The target is a GntR family transcriptional regulator from Streptosporangiaceae, possibly just one domain of the full protein. The binder is a nanobody, and both chains are numbered sequentially, with no antibody numbering scheme.

Target sequence: MGTPLIPRRTPLYQEIANGIIEEIRRGAIKVNRRIPSEKTLMQRYGVSKLTARHAVAFLRERGWVFTVPYRGTYVNQPEKWPEENRGS

Starting nanobody: DVQLVESGGGLVQPGGSLRLSCAYSGSTSGIDIVDWYRQAPGKERELVAGIIFGPDNYADSTNYADSVKGRFTISRDSAKNTVYLQMNSLKPEDTAVYYCNAGDSVGDGEYEYWGQGTQVTVSS

Modelled complex:
């Protein structure tokens, strides 16, 4: 039995972020609505608080979301999203 | 349960102004975001502006669709449980039914409440 070819892994924080991006792109999380909290991300993906925070920071740095102090993190207007993802 | 009632719509000439109100009542203590959407005939409902309530002594966070920036202003009066949309420099393409939509921050679940809508018509 041959060992399956394992491609280079995407970091866990980026896998989490990519999942959230997909939810945003397909409309499962609407503009101006909260993404899952860091606690929910930790529970959903079985990751540390630091990894969940890193995923959220990745989204924020690329314009997918914005954080409101004491409220949470929300999906940005599509005009703020990376250009390659502002389709249709 | 939360009830939302929009008002302030009407007929106005291009370049004119209207102020819409969204009054929310009922179990409102968890409401921390109110958005205005609009839907023109034959089109999909689109987000126009949103306001996320700041906690006590912190400013609210507002955001706008590019098509209305500089012309529309969202605000609230927490004593009246009302969110306003001030619409200036109105254009025919702003003609739509305007809906308010409120979010509830209870848990990580998404809870949405919608009003019945108020018609805005911009025509000569």
């Amino acid at each position: 039995m041959g060992t399956p070819l394992i491609p280079r892994r995407t970091p866990l924080y980026q896998e989490i972020a990519n999942g959230i991006i997909e939810e945003i792109r397909r409309g499962a999380i609407k503009v101006n609505r909260r993404i899952p909290s860091e606690k929910t991300l930790m529970q959903r993906y079985g990751v540390s608080k630091l990894t969940a925070r890193h995923a959220v920071a990745f989204l924020r740095e690329r314009g997918w979301v914005f954080t409101v102090p004491y409220r949470g993190t929300y999906v940005n207007q599509p005009e703020k999203w990376p250009e390659e993802n502002r389709g249709s | 349960d939360v009830q939302l009632v929009e008002s302030g719509g009407g007929l106005v000439q291009p370049g004119g102004s209207l102020r819409l109100s969204c009054a929310y009542s009922g179990s409102t203590s968890g409401i921390d975001i109110v958005d205005w959407y609009r839907q023109a005939p034959g089109k999909e409902r689109e987000l126009v502006a949103g306001i996320i309530f700041g906690p006590d002594n912190y400013a609210d966070s507002t955001n706008y669709a590019d098509s209305v920036k500089g012309r529309f202003t969202i605000s609230r009066d927490s004593a009246k449980n009302t969110v306003y949309l001030q619409m200036n420099s109105l254009k025919p393409e702003d003609t739509a039914v305007y809906y308010c939509n409120a979010g509830d921050s209870v848990g990580d679940g998404e809870y949405e409440y919608w009003g019945q809508g108020t018609q805005v018509t911009v025509s000569s």

The site takes in the target's loop residues Lys30 to Arg34, the strands and turn from Phe66 to Tyr74, and neighbors such as Thr40, Gln77 and Glu79. Every structure and outcome here is a prediction, with no measured affinity behind it. Each candidate is compared with the parent sequence, meaning the best design up to that point.

## Candidate 1

The starting nanobody has no reliable pose, so no contacts can be assigned to its Ile33 in CDR1 or Asn101 and Asp108 in CDR3. What does I33E/N101D/D108L do?

The combination is disfavored by the calculation. The pose stays uncertain, and no single change can be blamed.

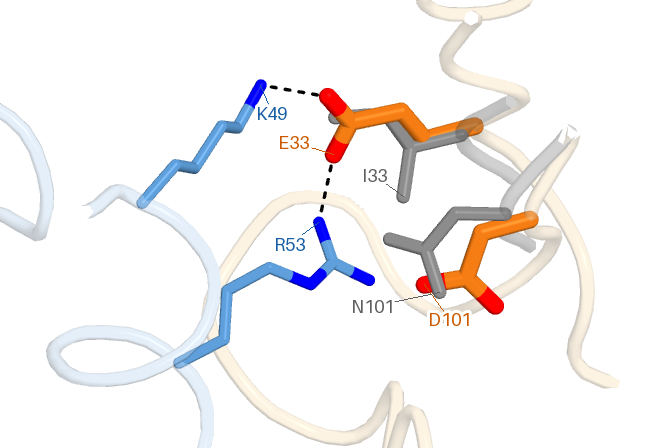
I33E/N101D near target Lys49 and Arg53, with the old binder laid onto the new pose; close-ups show old side chains gray, new ones orange and target residues blue. These views use one predicted model apiece and draw its polar contacts as dashes; the text goes by what most predictions agree on, which may be fewer bonds.

## Candidate 2

F53D trades an aromatic ring in CDR2, likewise without known contacts, for a short acid. How does it fare?

It is predicted to be deleterious. Neither design settles on the target, so contacts offer no explanation.

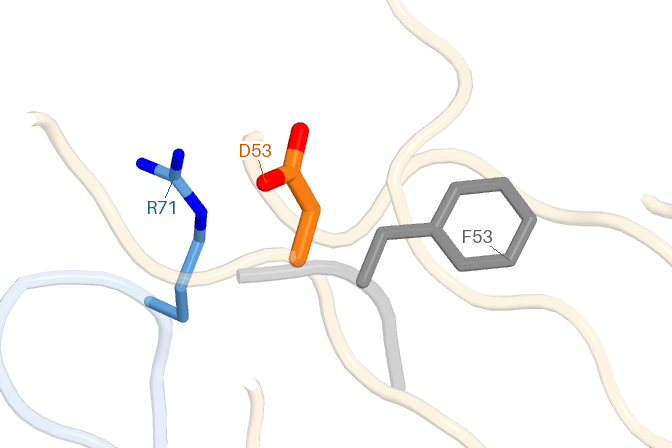
F53D with target Arg71.

## Candidate 3

I33V shortens the nanobody's Ile33, which has no established partner, by one carbon. Does so small a difference matter?

The change is favored by the calculation. A credible pose emerges, with Val33 resting against target Arg33. Valine perhaps fits beside the arginine's hydrocarbon stem better than the longer isoleucine. This becomes the parent sequence.

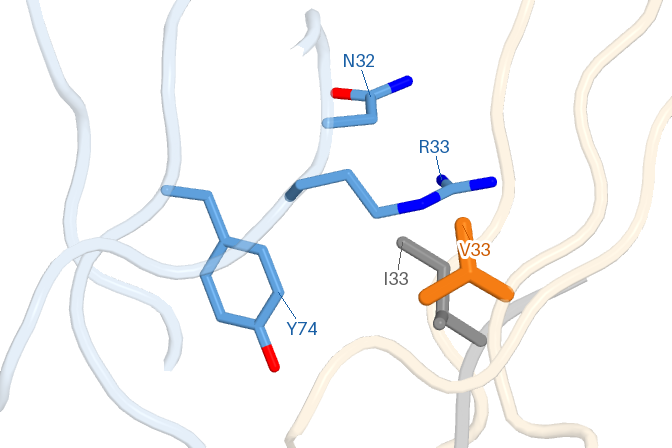
I33V with target Asn32, Arg33 and Tyr74.

## Candidate 4

The nanobody's Asp32 grazes target Arg71, Gly103 grazes target Arg33, and Glu110 has no lasting contact. What follows from D32T/G103A/E110D?

The set is predicted to be beneficial and is carried forward. Thr32 packs against Arg71 and Ala103 against Arg33, while Asp110 just reaches target Arg34. Elsewhere, the nanobody's Ile52 replaces its Ser61 against target Val68, Pro55 meets target Tyr70, and Glu112 forms a salt bridge with Arg33. The added methyl groups may help seat the arginines, but the three changes share the credit.

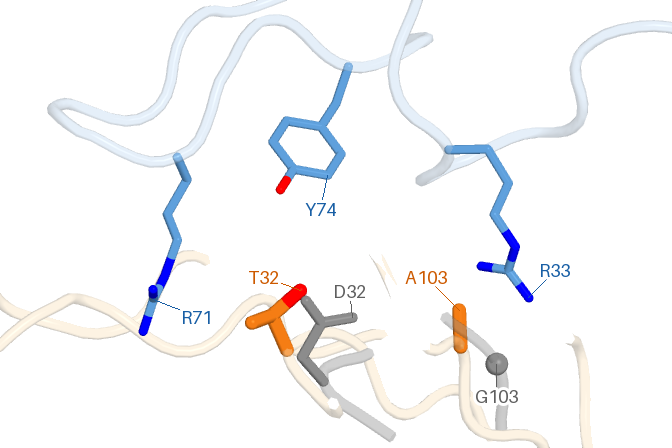
D32T/G103A with target Arg33, Arg71 and Tyr74.

## Candidate 5

Tyr58 in CDR2 lies against target Tyr70. What happens when Y58L removes its ring and hydroxyl?

The change is predicted to be neutral, and the parent sequence stays. Leu58 keeps the same contact, suggesting that nonpolar bulk matters here more than aromaticity.

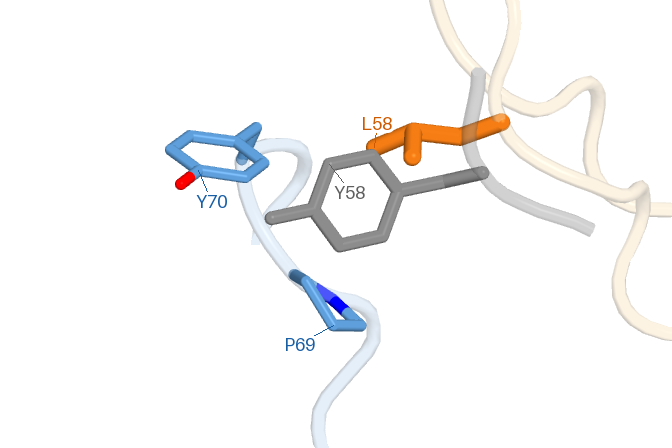
Y58L with target Pro69 and Tyr70.

## Candidate 6

Pro55 in CDR2 sits against target Tyr70 and Arg71. How does the loop take P55V?

Valine is favored by the calculation and joins the parent sequence. It touches the same two residues, so the contacts alone do not explain the gain. Releasing proline's backbone constraint may let the loop settle more comfortably.

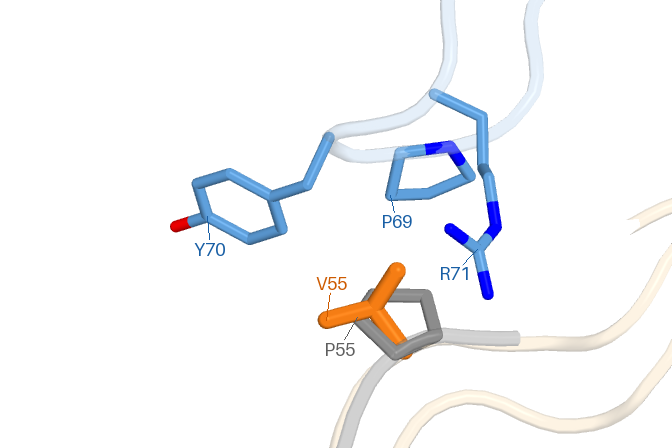
P55V with target Pro69, Tyr70 and Arg71.

## Candidate 7

Ile52 in CDR2 contacts a hydrophobic patch formed by target Phe66, Val68 and Tyr74. What does the aromatic side chain of I52F bring?

It is predicted to be strongly deleterious, and the complex no longer has a dependable pose. The patch probably leaves too little room for a rigid ring, however well the chemistry matches.

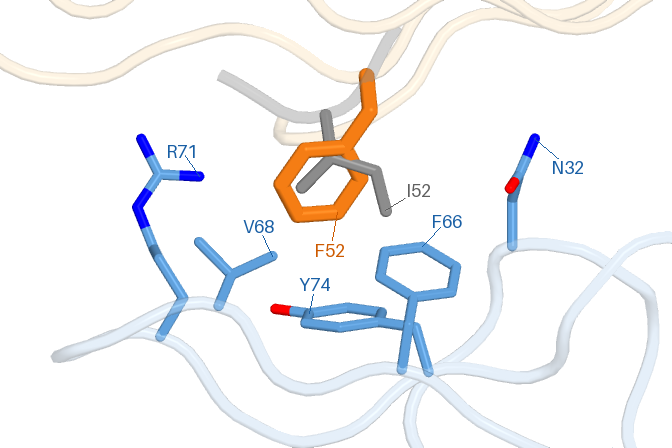
I52F with target Asn32, Phe66, Val68, Arg71 and Tyr74.

## Candidate 8

The nanobody's Phe53 now makes a backbone hydrogen bond with target Arg71. What is the effect of F53R?

The calculation disfavors it. The hydrogen bond survives, but the new positive charge lies close to Arg71, and repulsion is a plausible cost. Aspartate also fared worse here, albeit without a reliable pose, so losing the ring may matter too.

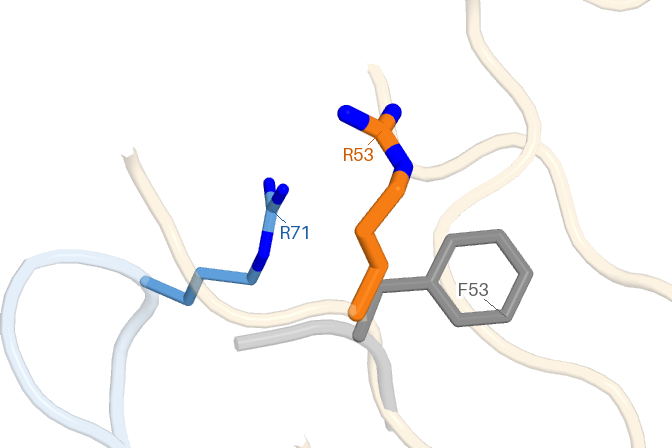
F53R with target Arg71.

## Candidate 9

Gly50, at the start of CDR2, only brushes target Asn32. What comes of G50N, which puts an amide there?

The change is strongly disfavored by the calculation, and no trustworthy pose remains. Two asparagines can hydrogen bond, but only given space, and glycine's light contact may mark a gap too narrow for one.

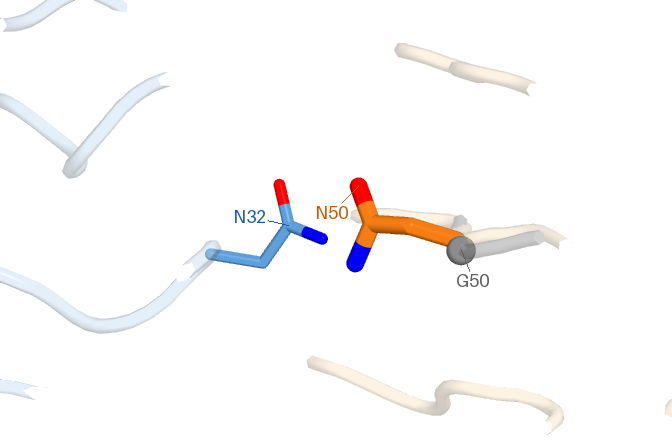
G50N with target Asn32.

## Candidate 10

Three nanobody glycines touch the target lightly: Gly50 at Asn32, Gly54 at Arg71 and Gly107 at Arg34. How does G50N/G54E/G107T compare with the parent sequence?

It is predicted to be highly deleterious, again leaving the pose unresolved. G50N does this by itself, so little can be learned about the other two changes.

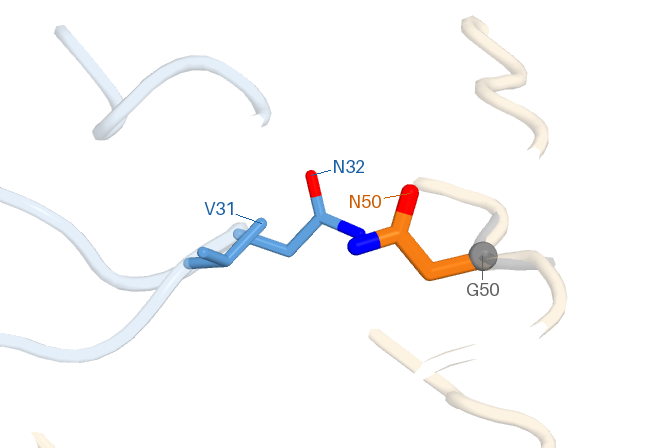
G50N with target Val31 and Asn32, the variant laid onto the earlier design's pose.

## Candidate 11

Glu112 in CDR3 forms a salt bridge with target Arg33. Does the shorter reach of E112D make a difference?

The calculation rates it about even, and glutamate stays. Asp112 makes the same salt bridge, probably because the long, flexible arginine can meet either acid.

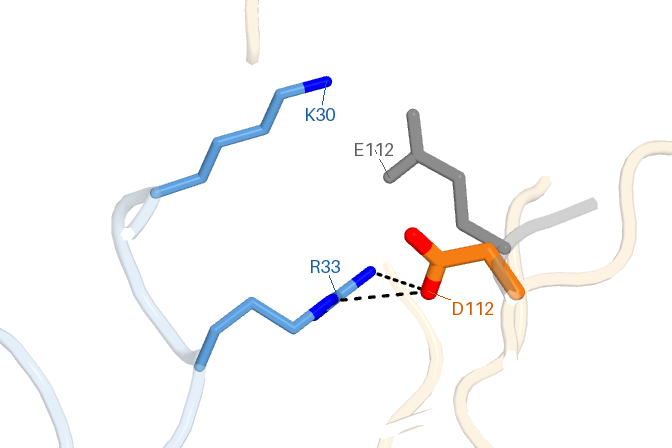
E112D with target Lys30 and Arg33.

## Candidate 12

Asn101 in CDR3 hydrogen bonds to target Arg33. What if N101W offers that arginine a broad aromatic face?

Tryptophan is predicted to be deleterious. It packs against Arg33, but the hydrogen bond is gone. The nanobody's Asp35 also loses its salt bridge to Arg33, while gaining contact with target Asn32. The added packing apparently cannot repay two lost polar interactions.

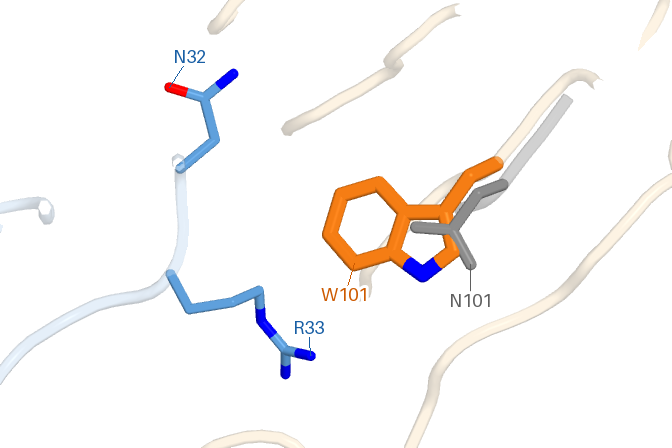
N101W with target Asn32 and Arg33.

## Candidate 13

Gly54 in CDR2 skims target Arg71. How is the much larger residue of G54W received?

It is heavily disfavored by the calculation, and the pose becomes uncertain. The loop may pass too close to the target for such bulk, or need a backbone shape that glycine adopts most easily.

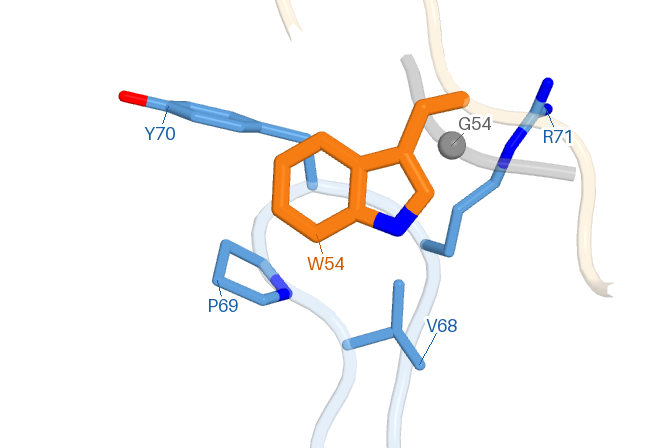
G54W with target Val68, Pro69, Tyr70 and Arg71.

## Candidate 14

G50L places a nonpolar side chain where the nanobody's Gly50 brushes target Asn32. Does leucine behave differently from asparagine?

It too is predicted to be strongly deleterious, with no convincing pose. When polar and nonpolar residues of similar size fare alike, lack of room is the likelier cause.

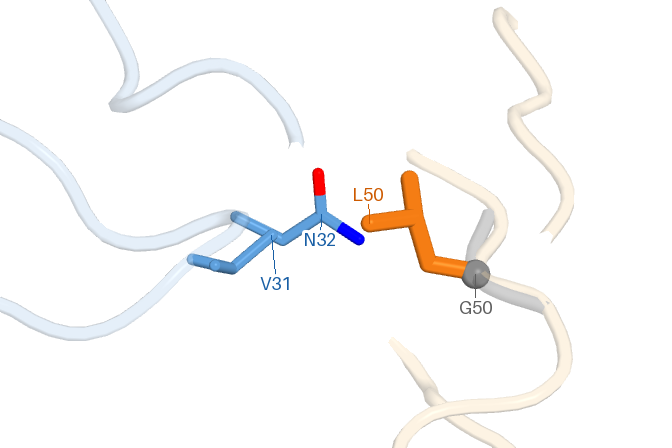
G50L with target Val31 and Asn32, the variant laid onto the earlier design's pose.

## Candidate 15

The nanobody's Ile52 lies on target Phe66, Val68 and Tyr74, and its Tyr58 on Pro69 and Tyr70. Ser105 in CDR3 packs against target Arg34 and makes a backbone hydrogen bond with it. Where does I52V/Y58K/S105R lead?

The trio is disfavored by the calculation. Val52 keeps its partners and adds target Asn32, but Lys58 holds no stable contact. Arg105 still packs against Arg34, yet loses the hydrogen bond and brings like charges together. The two basic residues are the likelier culprits, though none of the changes is tested alone.

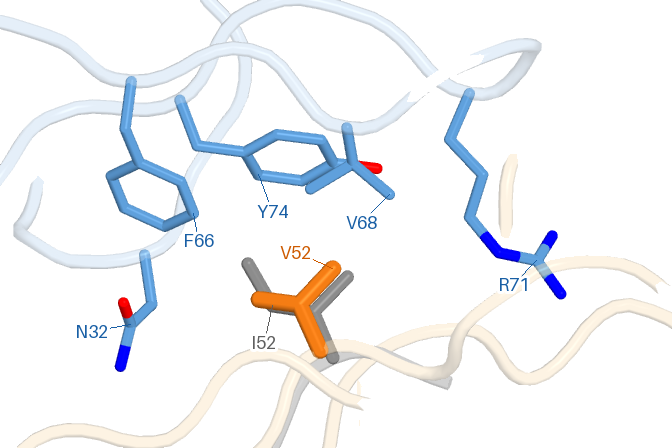
I52V with target Asn32, Phe66, Val68, Arg71 and Tyr74.

## Candidate 16

Gly109 in CDR3 has no persistent contact with the target. What does G109D do?

The change is predicted to be beneficial and is kept. Asp109 makes a backbone hydrogen bond with target Arg34. The nanobody's Asp108 also gains a hydrogen bond to target Thr40, and Glu112 a salt bridge with target Lys30. Aspartate may steady the loop while adding negative charge beside a basic surface.

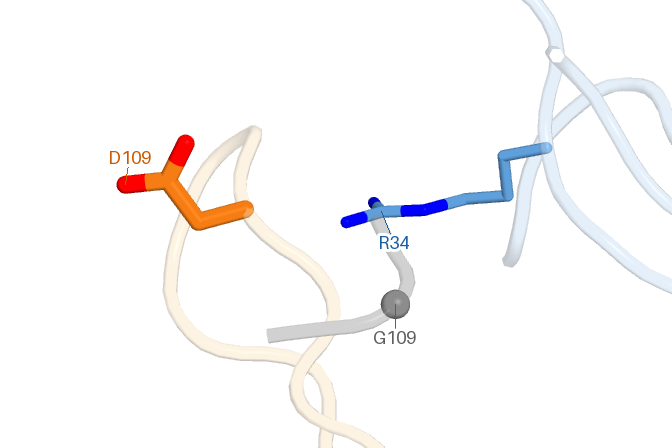
G109D with target Arg34, the old binder laid onto the new pose.

## What this target wants

The best design carries D32T/I33V/P55V/G103A/G109D/E110D. The calculation favors it far above the start, although its modelled interface is only moderately confident.

Final nanobody: DVQLVESGGGLVQPGGSLRLSCAYSGSTSGITVVDWYRQAPGKERELVAGIIFGVDNYADSTNYADSVKGRFTISRDSAKNTVYLQMNSLKPEDTAVYYCNAADSVGDDDYEYWGQGTQVTVSS

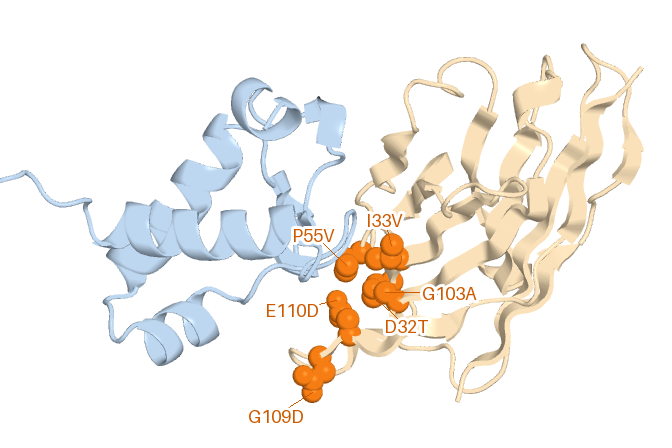
The final complex, with the target pale blue, the binder pale orange and the side chains that differ from the start as orange spheres.

Against the target's basic loop, the predictions favor acids and small polar groups. Target Arg33 is held by the nanobody's Asp35, Asn101 and Glu112, with Ala103 packed alongside, and aspartate serves about equally at 112. Target Arg34 makes backbone hydrogen bonds with Gly107 and Asp109 and a salt bridge with Asp110, while target Asn32 hydrogen bonds to Asp35 and Asn63.

Against the strands and turn, they favor nonpolar side chains of fitting size: Ile52 on target Phe66, Val68 and Tyr74, Val55 on Tyr70 and Arg71, and tyrosine or leucine at 58 on Tyr70. In CDR1 they prefer valine at 33, with Thr32 resting on target Arg71.

The predictions also favor keeping the nanobody's Gly50, Gly54 and Phe53. They weigh against large rings at binder positions 52, 54 and 101, against new positive charge beside the target's arginines, and against packing that costs the polar contacts around target Arg33.